# Designing a minibinder against a putative phosphatase/kinase

A phenylalanine sits one place from the end of the target chain, on a short tail that follows a helix. The target is a putative phosphatase/kinase, possibly just one domain of it, and the starting design is a 64-residue minibinder.

Target sequence: MTASTKFVPSRSTVGFWSQIGVPPRGRKLHEAIEAGFDYATYQKLANVTGIEKKELARITNIKSATLSRRAKDGKFSSEESDRLYRYAEVYNASLRLFEDDELKAFQWMHNPVKALGYVAPSDMLKTSAETEEVLSVIGRLEHGVFN

Starting binder: SNLTRVEQRELQAKYLPLIEESIKKGFDEEEFKKVLAKNAPEEEREALLKIFLHYRDYVRKQNQ

Structure prediction before any mutation:
């Protein structure tokens, strides 16, 4: 770490997935989703992304009563964990798109996007098909940049 | 214009449907300039043209 160049050094040395305690893609991820994420993963996801916990529950379709039960030493269901993973995946892809500008990534993700029919990316997590559409748009946007 | 990569991505995101429709129609540079004259403020047009040409080249390579 240089003395003067990084102003948020912990983020440059710890990857997003590690910060939220979710395994990288592969067999371990599939096993973790199937077993269900614990409540600590939910807390870390909200903290790292800056989303309010109530809003995260809303966009991942986790009802208030369910969230309360999970907070009391429970694990999320595999379906709930998959939706939480989809939010994390879209957020991480948005960070890549905006070159780790957390504010711009968050703003893009939570505001209507014309290319998505004026729906916010965060509102497209109900099905894997919607989430893939968001990831497709992000991928296409990465290929228009000129020098 | 001296847009950063992030600024270019924001601009591309705003106009992505217009750019992709123009590529689908097979528009050349002059045809897209006409599209920009009708659809984008003057200060954005130079950057959008460069984005269109760069993205069109990418799309053409993917179709080979």
């Amino acid at each position: 770490m240089t003395a003067s160049t990084k102003f948020v050094p912990s983020r440059s040395t710890v990857g997003f997935w590690s910060q939220i305690g979710v395994p990288p893609r592969g067999r371990k991820l599939h096993e973790a989703i199937e077993a269900g994420f614990d409540y600590a993963t939910y807390q870390k996801l909200a903290n790292v992304t800056g989303i309010e916990k109530k809003e995260l529950a809303r966009i991942t379709n986790i009802k208030s009563a369910t969230l309360s039960r999970r907070a009391k030493d429970g694990k999320f269901s595999s379906e709930e964990s998959d939706r939480l993973y989809r939010y994390a995946e879209v957020y991480n892809a948005s960070l890549r798109l905006f070159e780790d500008d957390e504010l711009k990534a968050f703003q893009w993700m939570h505001n209507p996007v014309k290319a998505l029919g004026y729906v916010a990316p965060s509102d497209m997590l109900k099905t894997s098909a919607e989430t893939e559409e968001v990831l497709s748009v992000i991928g296409r946007l990465e290929h228009g940049v000129f020098n | 214009s001296n847009l950063t990569r992030v600024e270019q991505r924001e601009l591309q995101a705003k106009y992505l449907p217009l750019i992709e429709e123009s590529i689908k129609k097979g528009f050349d540079e002059e045809e897209f300039k006409k599209v920009l004259a009708k659809n984008a403020p003057e200060e954005e047009r130079e950057a959008l043209l460069k984005i269109f040409l760069h993205y069109r080249d990418y799309v053409r390579k993917q179709n080979q």

The binder's third helix meets that phenylalanine, Phe146, along with the target's Arg140, His143 and Gly144. Its first helix also touches the tail, lies across the target's Leu141, and pairs charges with Glu99, Lys104 and Arg140.

All structures and changes in binding described here come from computation, and none has been checked by experiment. Each design is compared with the parent sequence, meaning the best one so far.

## R9Q

Arg9, in the binder's first helix, forms a salt bridge with the target's Glu99, hydrogen-bonds to the Leu97 backbone and touches Val145. Can neutral glutamine take its place?

The substitution is predicted to impair binding, and no reliable complex emerges. Glutamine can still donate hydrogen bonds, but it probably lacks the charge and reach this site favors.

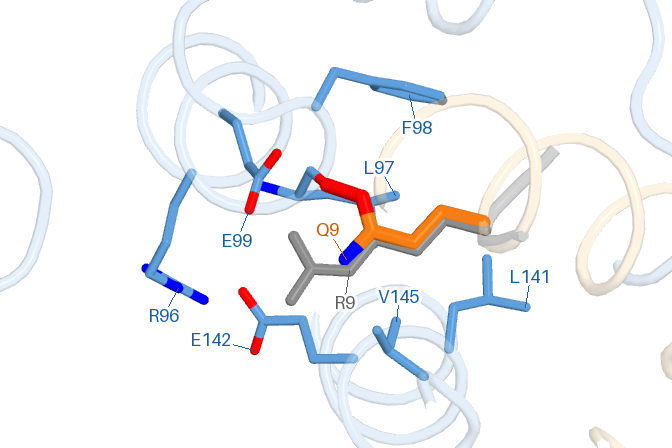
R9Q near the target's Leu97, Glu99 and Val145, with the old side chain gray, the new one orange and target residues blue. Here and below, any dashes link polar atoms that lie close in one sampled model; the text follows the consensus of the predictions, so the two can differ.

## A13S

One turn along, the binder's Ala13 rests against the target's Leu141. What does adding a hydroxyl do?

This design ranks higher and becomes the parent sequence. Ser13 keeps the Leu141 contact and adds a hydrogen bond to the target's Trp108, apparently supplying a polar partner with little extra bulk.

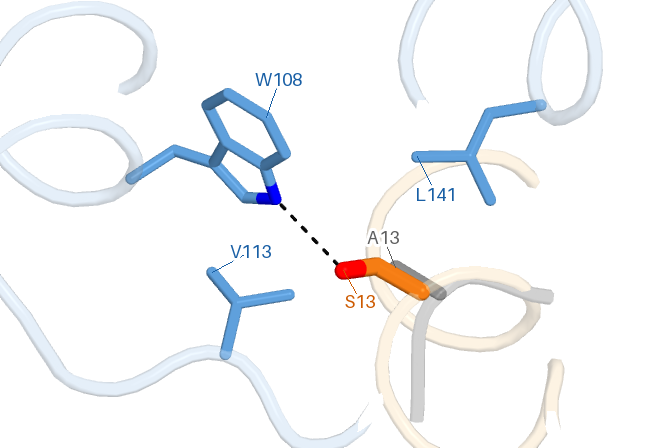
A13S beside the target's Trp108, Val113 and Leu141.

## Q8K+I51W+Y55M

The binder's Gln8 hydrogen-bonds to the backbone of the target's Phe146, Ile51 lies against that residue, and Tyr55 meets Arg140 and His143. How do lysine, tryptophan and methionine fare in their places?

Together they are computed to be strongly unfavorable, leaving no dependable placement for the binder. A lost hydrogen bond or crowding near Phe146 could be responsible, but the effects cannot be separated.

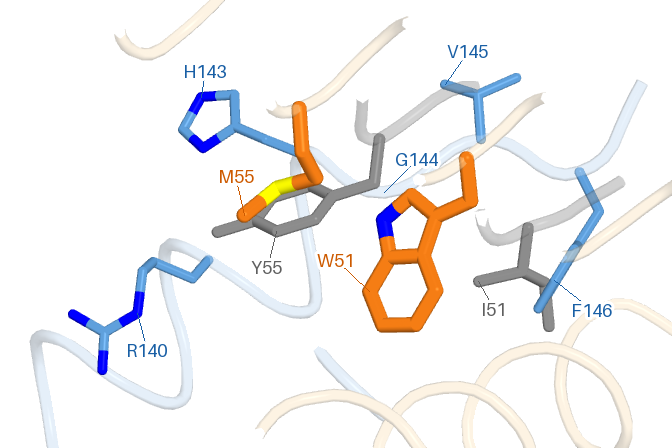
I51W and Y55M near the target's Arg140, His143 and Phe146.

## L16G

Leu16, in the binder's first helix, touches the target's Ala115 and Leu141. What happens without its side chain?

The design ranks far lower, and its position on the target is uncertain. Glycine likely leaves a hydrophobic gap, and its flexibility may also weaken the helix.

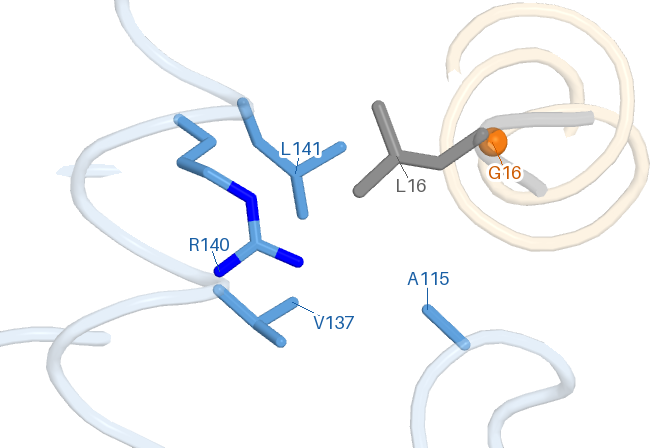
L16G overlaid on the parent's pose, near the target's Ala115 and Leu141.

## R9K

In the current parent sequence, Arg9 hydrogen-bonds to the target's Leu97 backbone and touches Glu142 and Val145, with no salt bridge. How does a different positive side chain compare?

Lysine is predicted to improve binding greatly, and it is carried forward with Ser13. Lys9 retains the Leu97 and Val145 contacts while forming salt bridges with both Glu99 and Glu142. Its compact charged tip may fit between the two acids better than arginine's broad one.

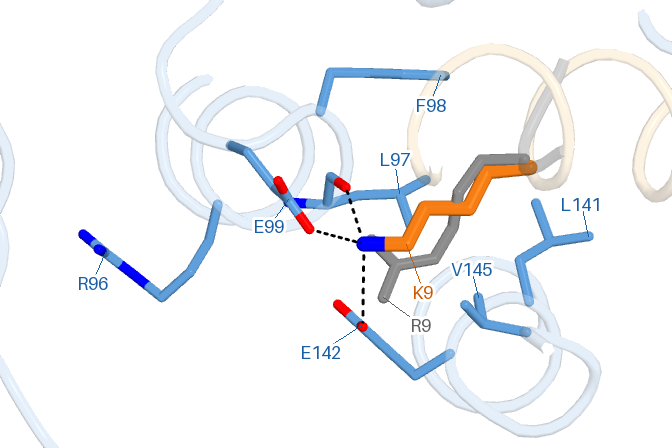
R9K among the target's Leu97, Glu99, Glu142 and Val145.

## Q12M+A47V+K50E

The binder's Gln12 touches the target's Leu141, while Ala47 and Lys50, in the third helix, lie against Phe146. What comes of two more hydrophobic side chains and a charge reversal?

The combination is predicted to be tolerated, with no clear gain, so the parent sequence stays. All three positions keep their partners. Met12 and the binder's Tyr55 also reach Gly144, but Leu16 loses touch with Leu141, so gains and losses may cancel.

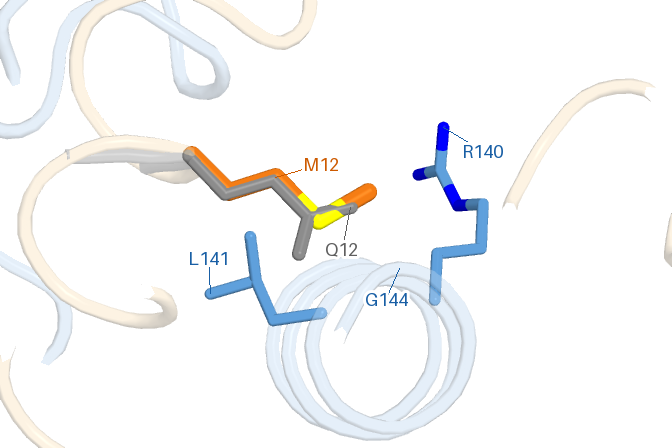
Q12M beside the target's Arg140, Leu141 and Gly144.

## K50R

The binder's Lys50 leans on the target's Phe146. Does arginine make a difference here?

The design ranks about level and is not kept. Arg50 holds on to Phe146 and adds a hydrogen bond to the backbone of the target's Asn147. A bond to a chain end, which is often mobile and well hydrated, may be worth little.

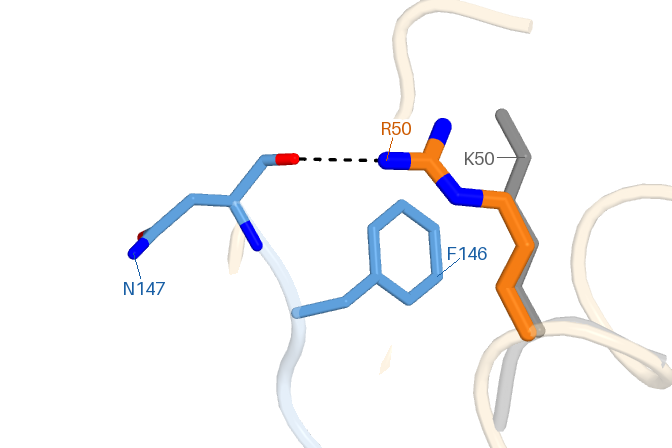
K50R next to the target's Phe146 and Asn147.

## K9M

The binder's Lys9 bridges the target's Glu99 and Glu142 and hydrogen-bonds to Leu97. Can methionine, similar in shape but uncharged, stand in?

It is expected to hurt badly, and the complex cannot be modelled with confidence. Taken with the glutamine result, this suggests that position 9 needs a positive charge.

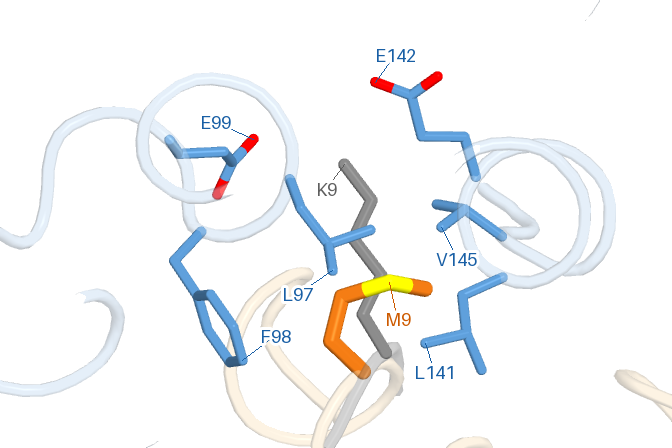
K9M near the target's Leu97, Glu99 and Glu142.

## V6F+E10Q+H54Y

The binder's Val6 sits against the target's Phe98, Glu99 and Lys104, Glu10 pairs with Lys104, and His54 touches Gly144 and Phe146. What follows from enlarging two side chains and neutralizing the acid?

The set is predicted to be very damaging and gives no trustworthy binding mode. Crowding by either new ring is plausible, as is loss of the salt bridge.

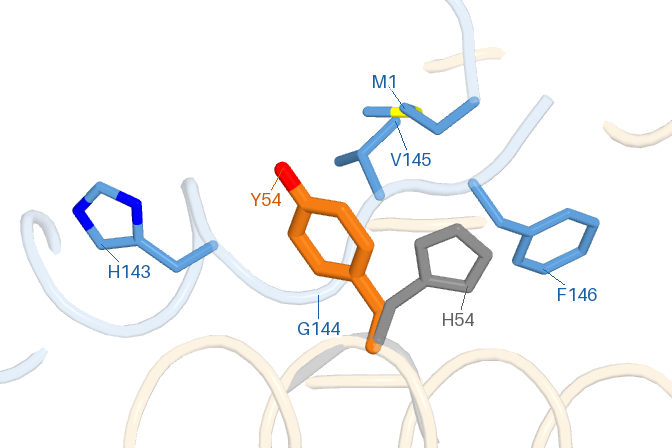
H54Y overlaid on the parent's pose, beside the target's Gly144 and Phe146.

## R5A+P17S+E20D

Along the binder's first helix, Arg5 pairs with the target's Glu99, Pro17 touches Lys114 and Ala115, and Glu20 pairs with Arg140. Do smaller residues suit these places?

This design ranks far below the parent sequence, with no settled docking. Alanine cannot form a salt bridge and aspartate may fall short of one, so both ends of the helix could lose their hold.

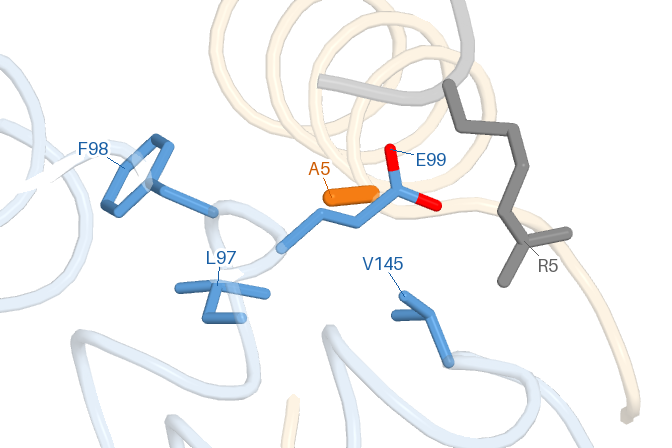
R5A near the target's Glu99 and Val145.

## Q8D

The binder's Gln8 touches the target's Val145 and Phe146 and hydrogen-bonds to the latter's backbone. How does aspartate do?

It is computed to be highly unfavorable. Asp8 makes no lasting contact with the target, probably because it is too short and its charged side chain cannot donate a hydrogen bond. Some contacts appear elsewhere, but others vanish, including the bridge from the binder's Lys9 to Glu142.

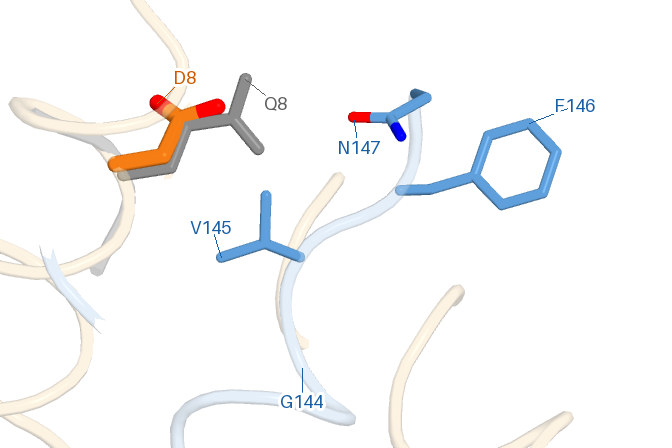
Q8D beside the target's Val145, Phe146 and Asn147.

## E10Y+E20Q+H54Y

The binder's Glu10 and Glu20 pair with the target's Lys104 and Arg140, while His54 rests on the tail. Can two tyrosines and a glutamine serve instead?

They are predicted to impair binding severely, and no convincing complex forms. Losing both acids is a likely cost, although Tyr54, shared with an earlier low-ranking design, may contribute.

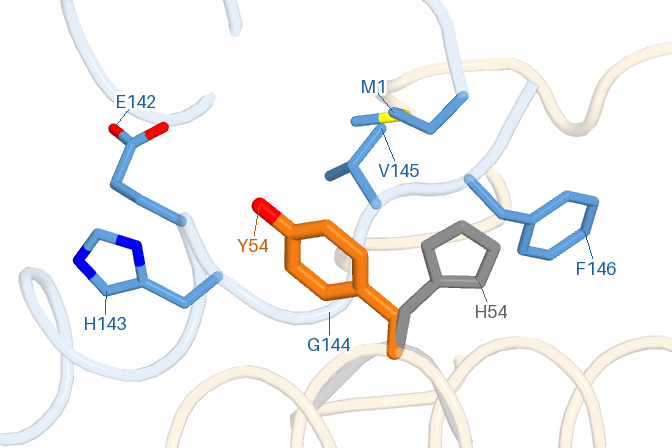
H54Y superimposed on the parent's pose, near the target's His143, Gly144 and Phe146.

## R5K+E10K+Y55R

The binder's Arg5 and Glu10 form salt bridges with the target's Glu99 and Lys104, and Tyr55 touches His143. What does a more positive face do?

The design ranks much lower. Both bridges disappear: Lys5 touches only Val145, and Lys10 just grazes Phe98 and Gln107. Arg55 hydrogen-bonds to the backbone of the target's Arg140 but brings like charges together, so poor charge matching is a reasonable explanation.

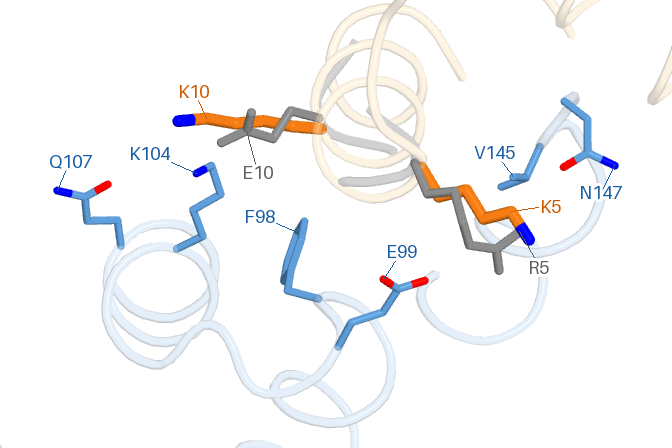
R5K and E10K near the target's Glu99, Lys104 and Val145.

## H54M

His54, in the binder's third helix, lies against the target's Gly144 and Phe146. Is flexible methionine a match for this spot?

The substitution is expected to hurt greatly, leaving the binder's placement unresolved. Histidine's compact, polar ring may suit the backbone of the tail, where it hydrogen-bonds to Val145 in the starting design.

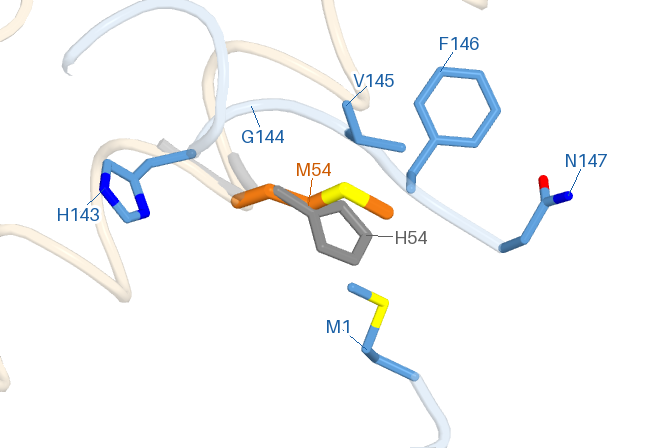
H54M overlaid on the parent's pose, by the target's Gly144, Val145 and Phe146.

## Q12I+S13A+K14R

The binder's Gln12 and Ser13 touch the target's Leu141, Ser13 also bonds to Trp108, and Lys14 brushes Lys114. What happens when all three neighbors change?

The result is computed to be very unfavorable, with no reliable arrangement of the two proteins. Returning to alanine removes a hydroxyl that helped earlier, though branched Ile12 or Arg14 could add to the cost.

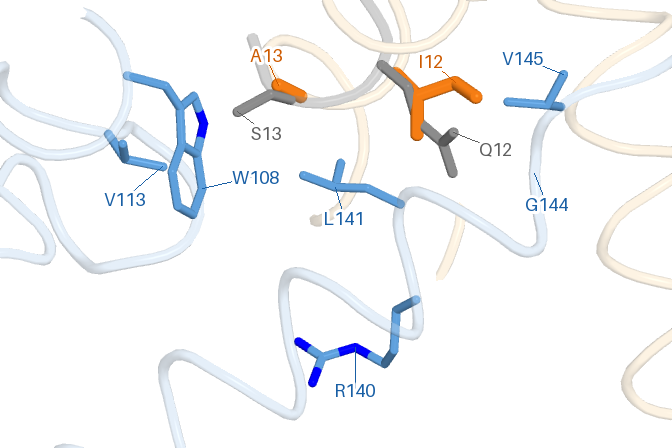
Q12I and S13A near the target's Trp108 and Leu141.

## E20L

The binder's Glu20 forms a salt bridge with the target's Arg140. How does a hydrophobic residue fare here?

Leucine is predicted to be highly damaging. The binder docks differently, with Leu20 against the target's Gly50, Leu103 and Phe106. The shift suggests that the charge pair helps set the binder's orientation.

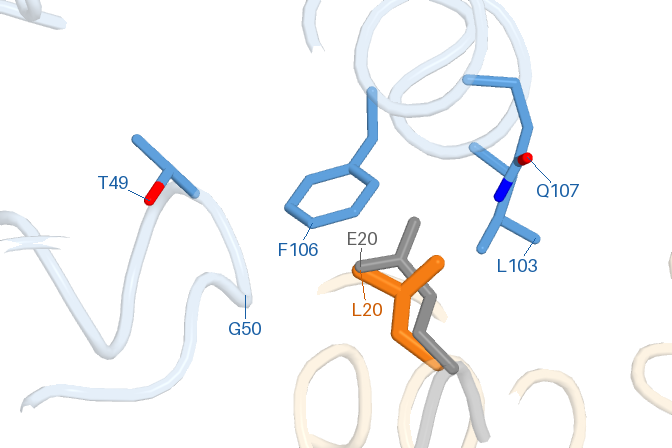
E20L near the target's Gly50, Leu103 and Phe106, with the old binder laid onto the new pose.

## Q12M+P17V+K50R

The binder's Gln12 meets the target's Leu141, Pro17 meets Lys114 and Ala115, and Lys50 meets Phe146. What do two familiar substitutions do alongside a replacement for proline?

The combination is predicted to be advantageous and becomes the parent sequence. Met12 adds Gly144, Val17 keeps proline's partners, and Arg50 bonds to the Asn147 backbone. The binder's His54 also regains its hydrogen bond to Val145. Removing proline may steady the first helix, but no design tests that substitution alone.

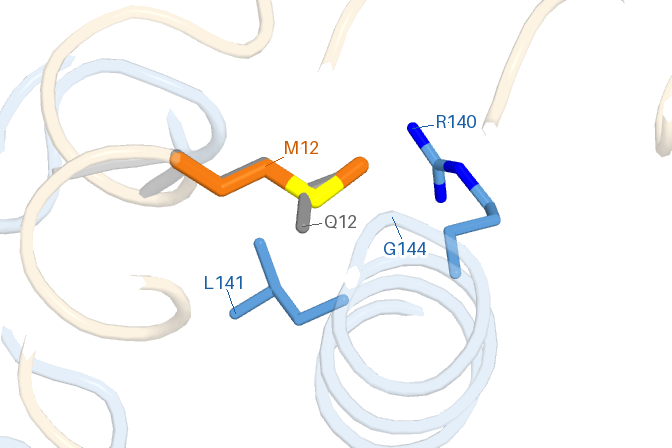
Q12M with the target's Arg140, Leu141 and Gly144.

## S13Q

The binder's Ser13 hydrogen-bonds to the target's Trp108 and rests on Leu141. What does a longer polar side chain do here?

Glutamine is computed to be strongly unfavorable, and the binder finds no clear place on the target. The space beside Trp108 probably has room only for a small residue.

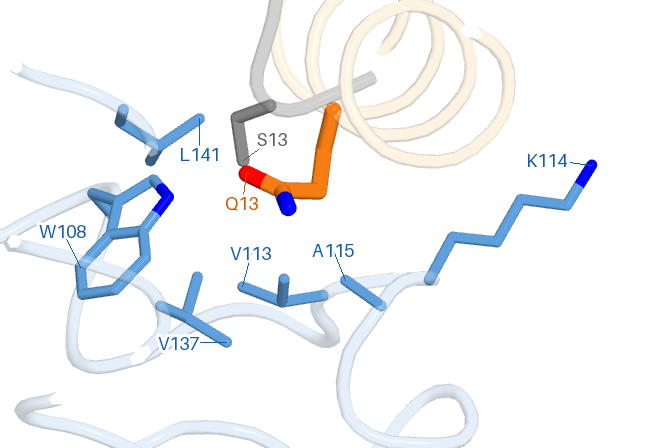
S13Q overlaid on the parent's pose, near the target's Trp108, Val113 and Leu141.

## R50K

The binder's Arg50 now touches the target's Phe146 and bonds to Asn147. Does going back to lysine matter?

The reversal ranks about the same, so the parent sequence keeps arginine. Lys50 loses the hydrogen bond but still touches Phe146. The level result suggests that the gain from Q12M+P17V+K50R owes more to Met12, Val17 or both.

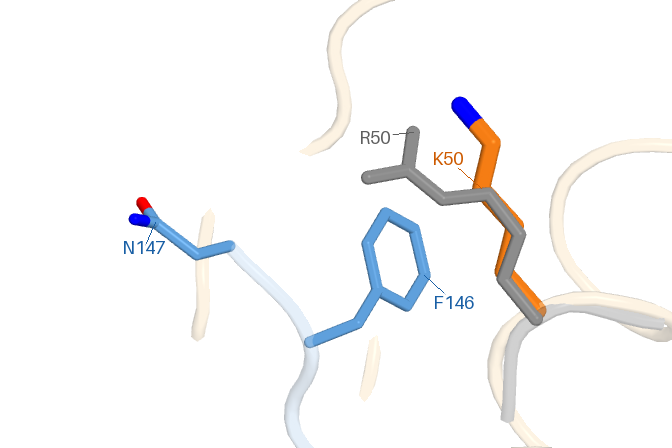
R50K beside the target's Phe146 and Asn147.

## The resulting design and its interface

The best design overall carries R9K+Q12M+A13S+P17V+K50R. It ranks far higher than the starting design, and its interface is predicted with confidence.

Final binder: SNLTRVEQKELMSKYLVLIEESIKKGFDEEEFKKVLAKNAPEEEREALLRIFLHYRDYVRKQNQ

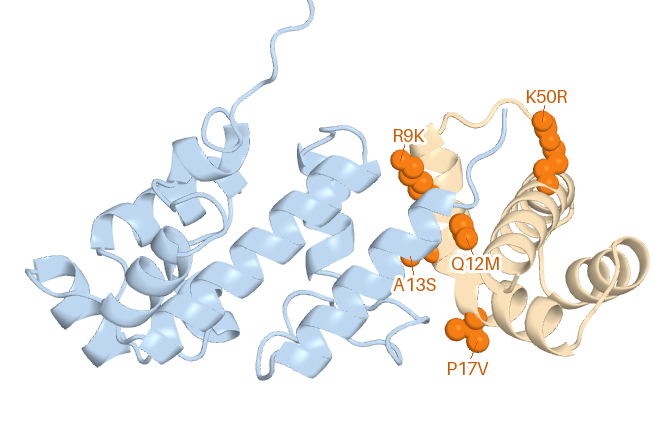
The whole final complex, with the target pale blue, the binder pale orange and the side chains that differ from the start as orange spheres.

The predictions favor a first helix with matched charges around a snug center. Lysine at binder position 9 sits between the target's Glu99 and Glu142, and glutamate at 20 faces Arg140. The binder's Arg5 and Glu10 pair with Glu99 and Lys104, though both are tested only in combinations. Over the target's Leu141, the favored residues are a small polar serine at 13, within reach of Trp108, and a hydrophobic leucine at 16. Methionine at 12 and valine at 17 appear helpful together.

Along the target's tail, the predictions favor glutamine at binder position 8 and histidine at 54, both able to hydrogen-bond to the backbone. Position 50, against Phe146, takes lysine or arginine about equally well. The substitutions computed to be worth avoiding are those that remove the charge at 9 or 20, put a short acid at 8, outgrow serine at 13, strip the side chain from 16, or trade histidine for methionine at 54.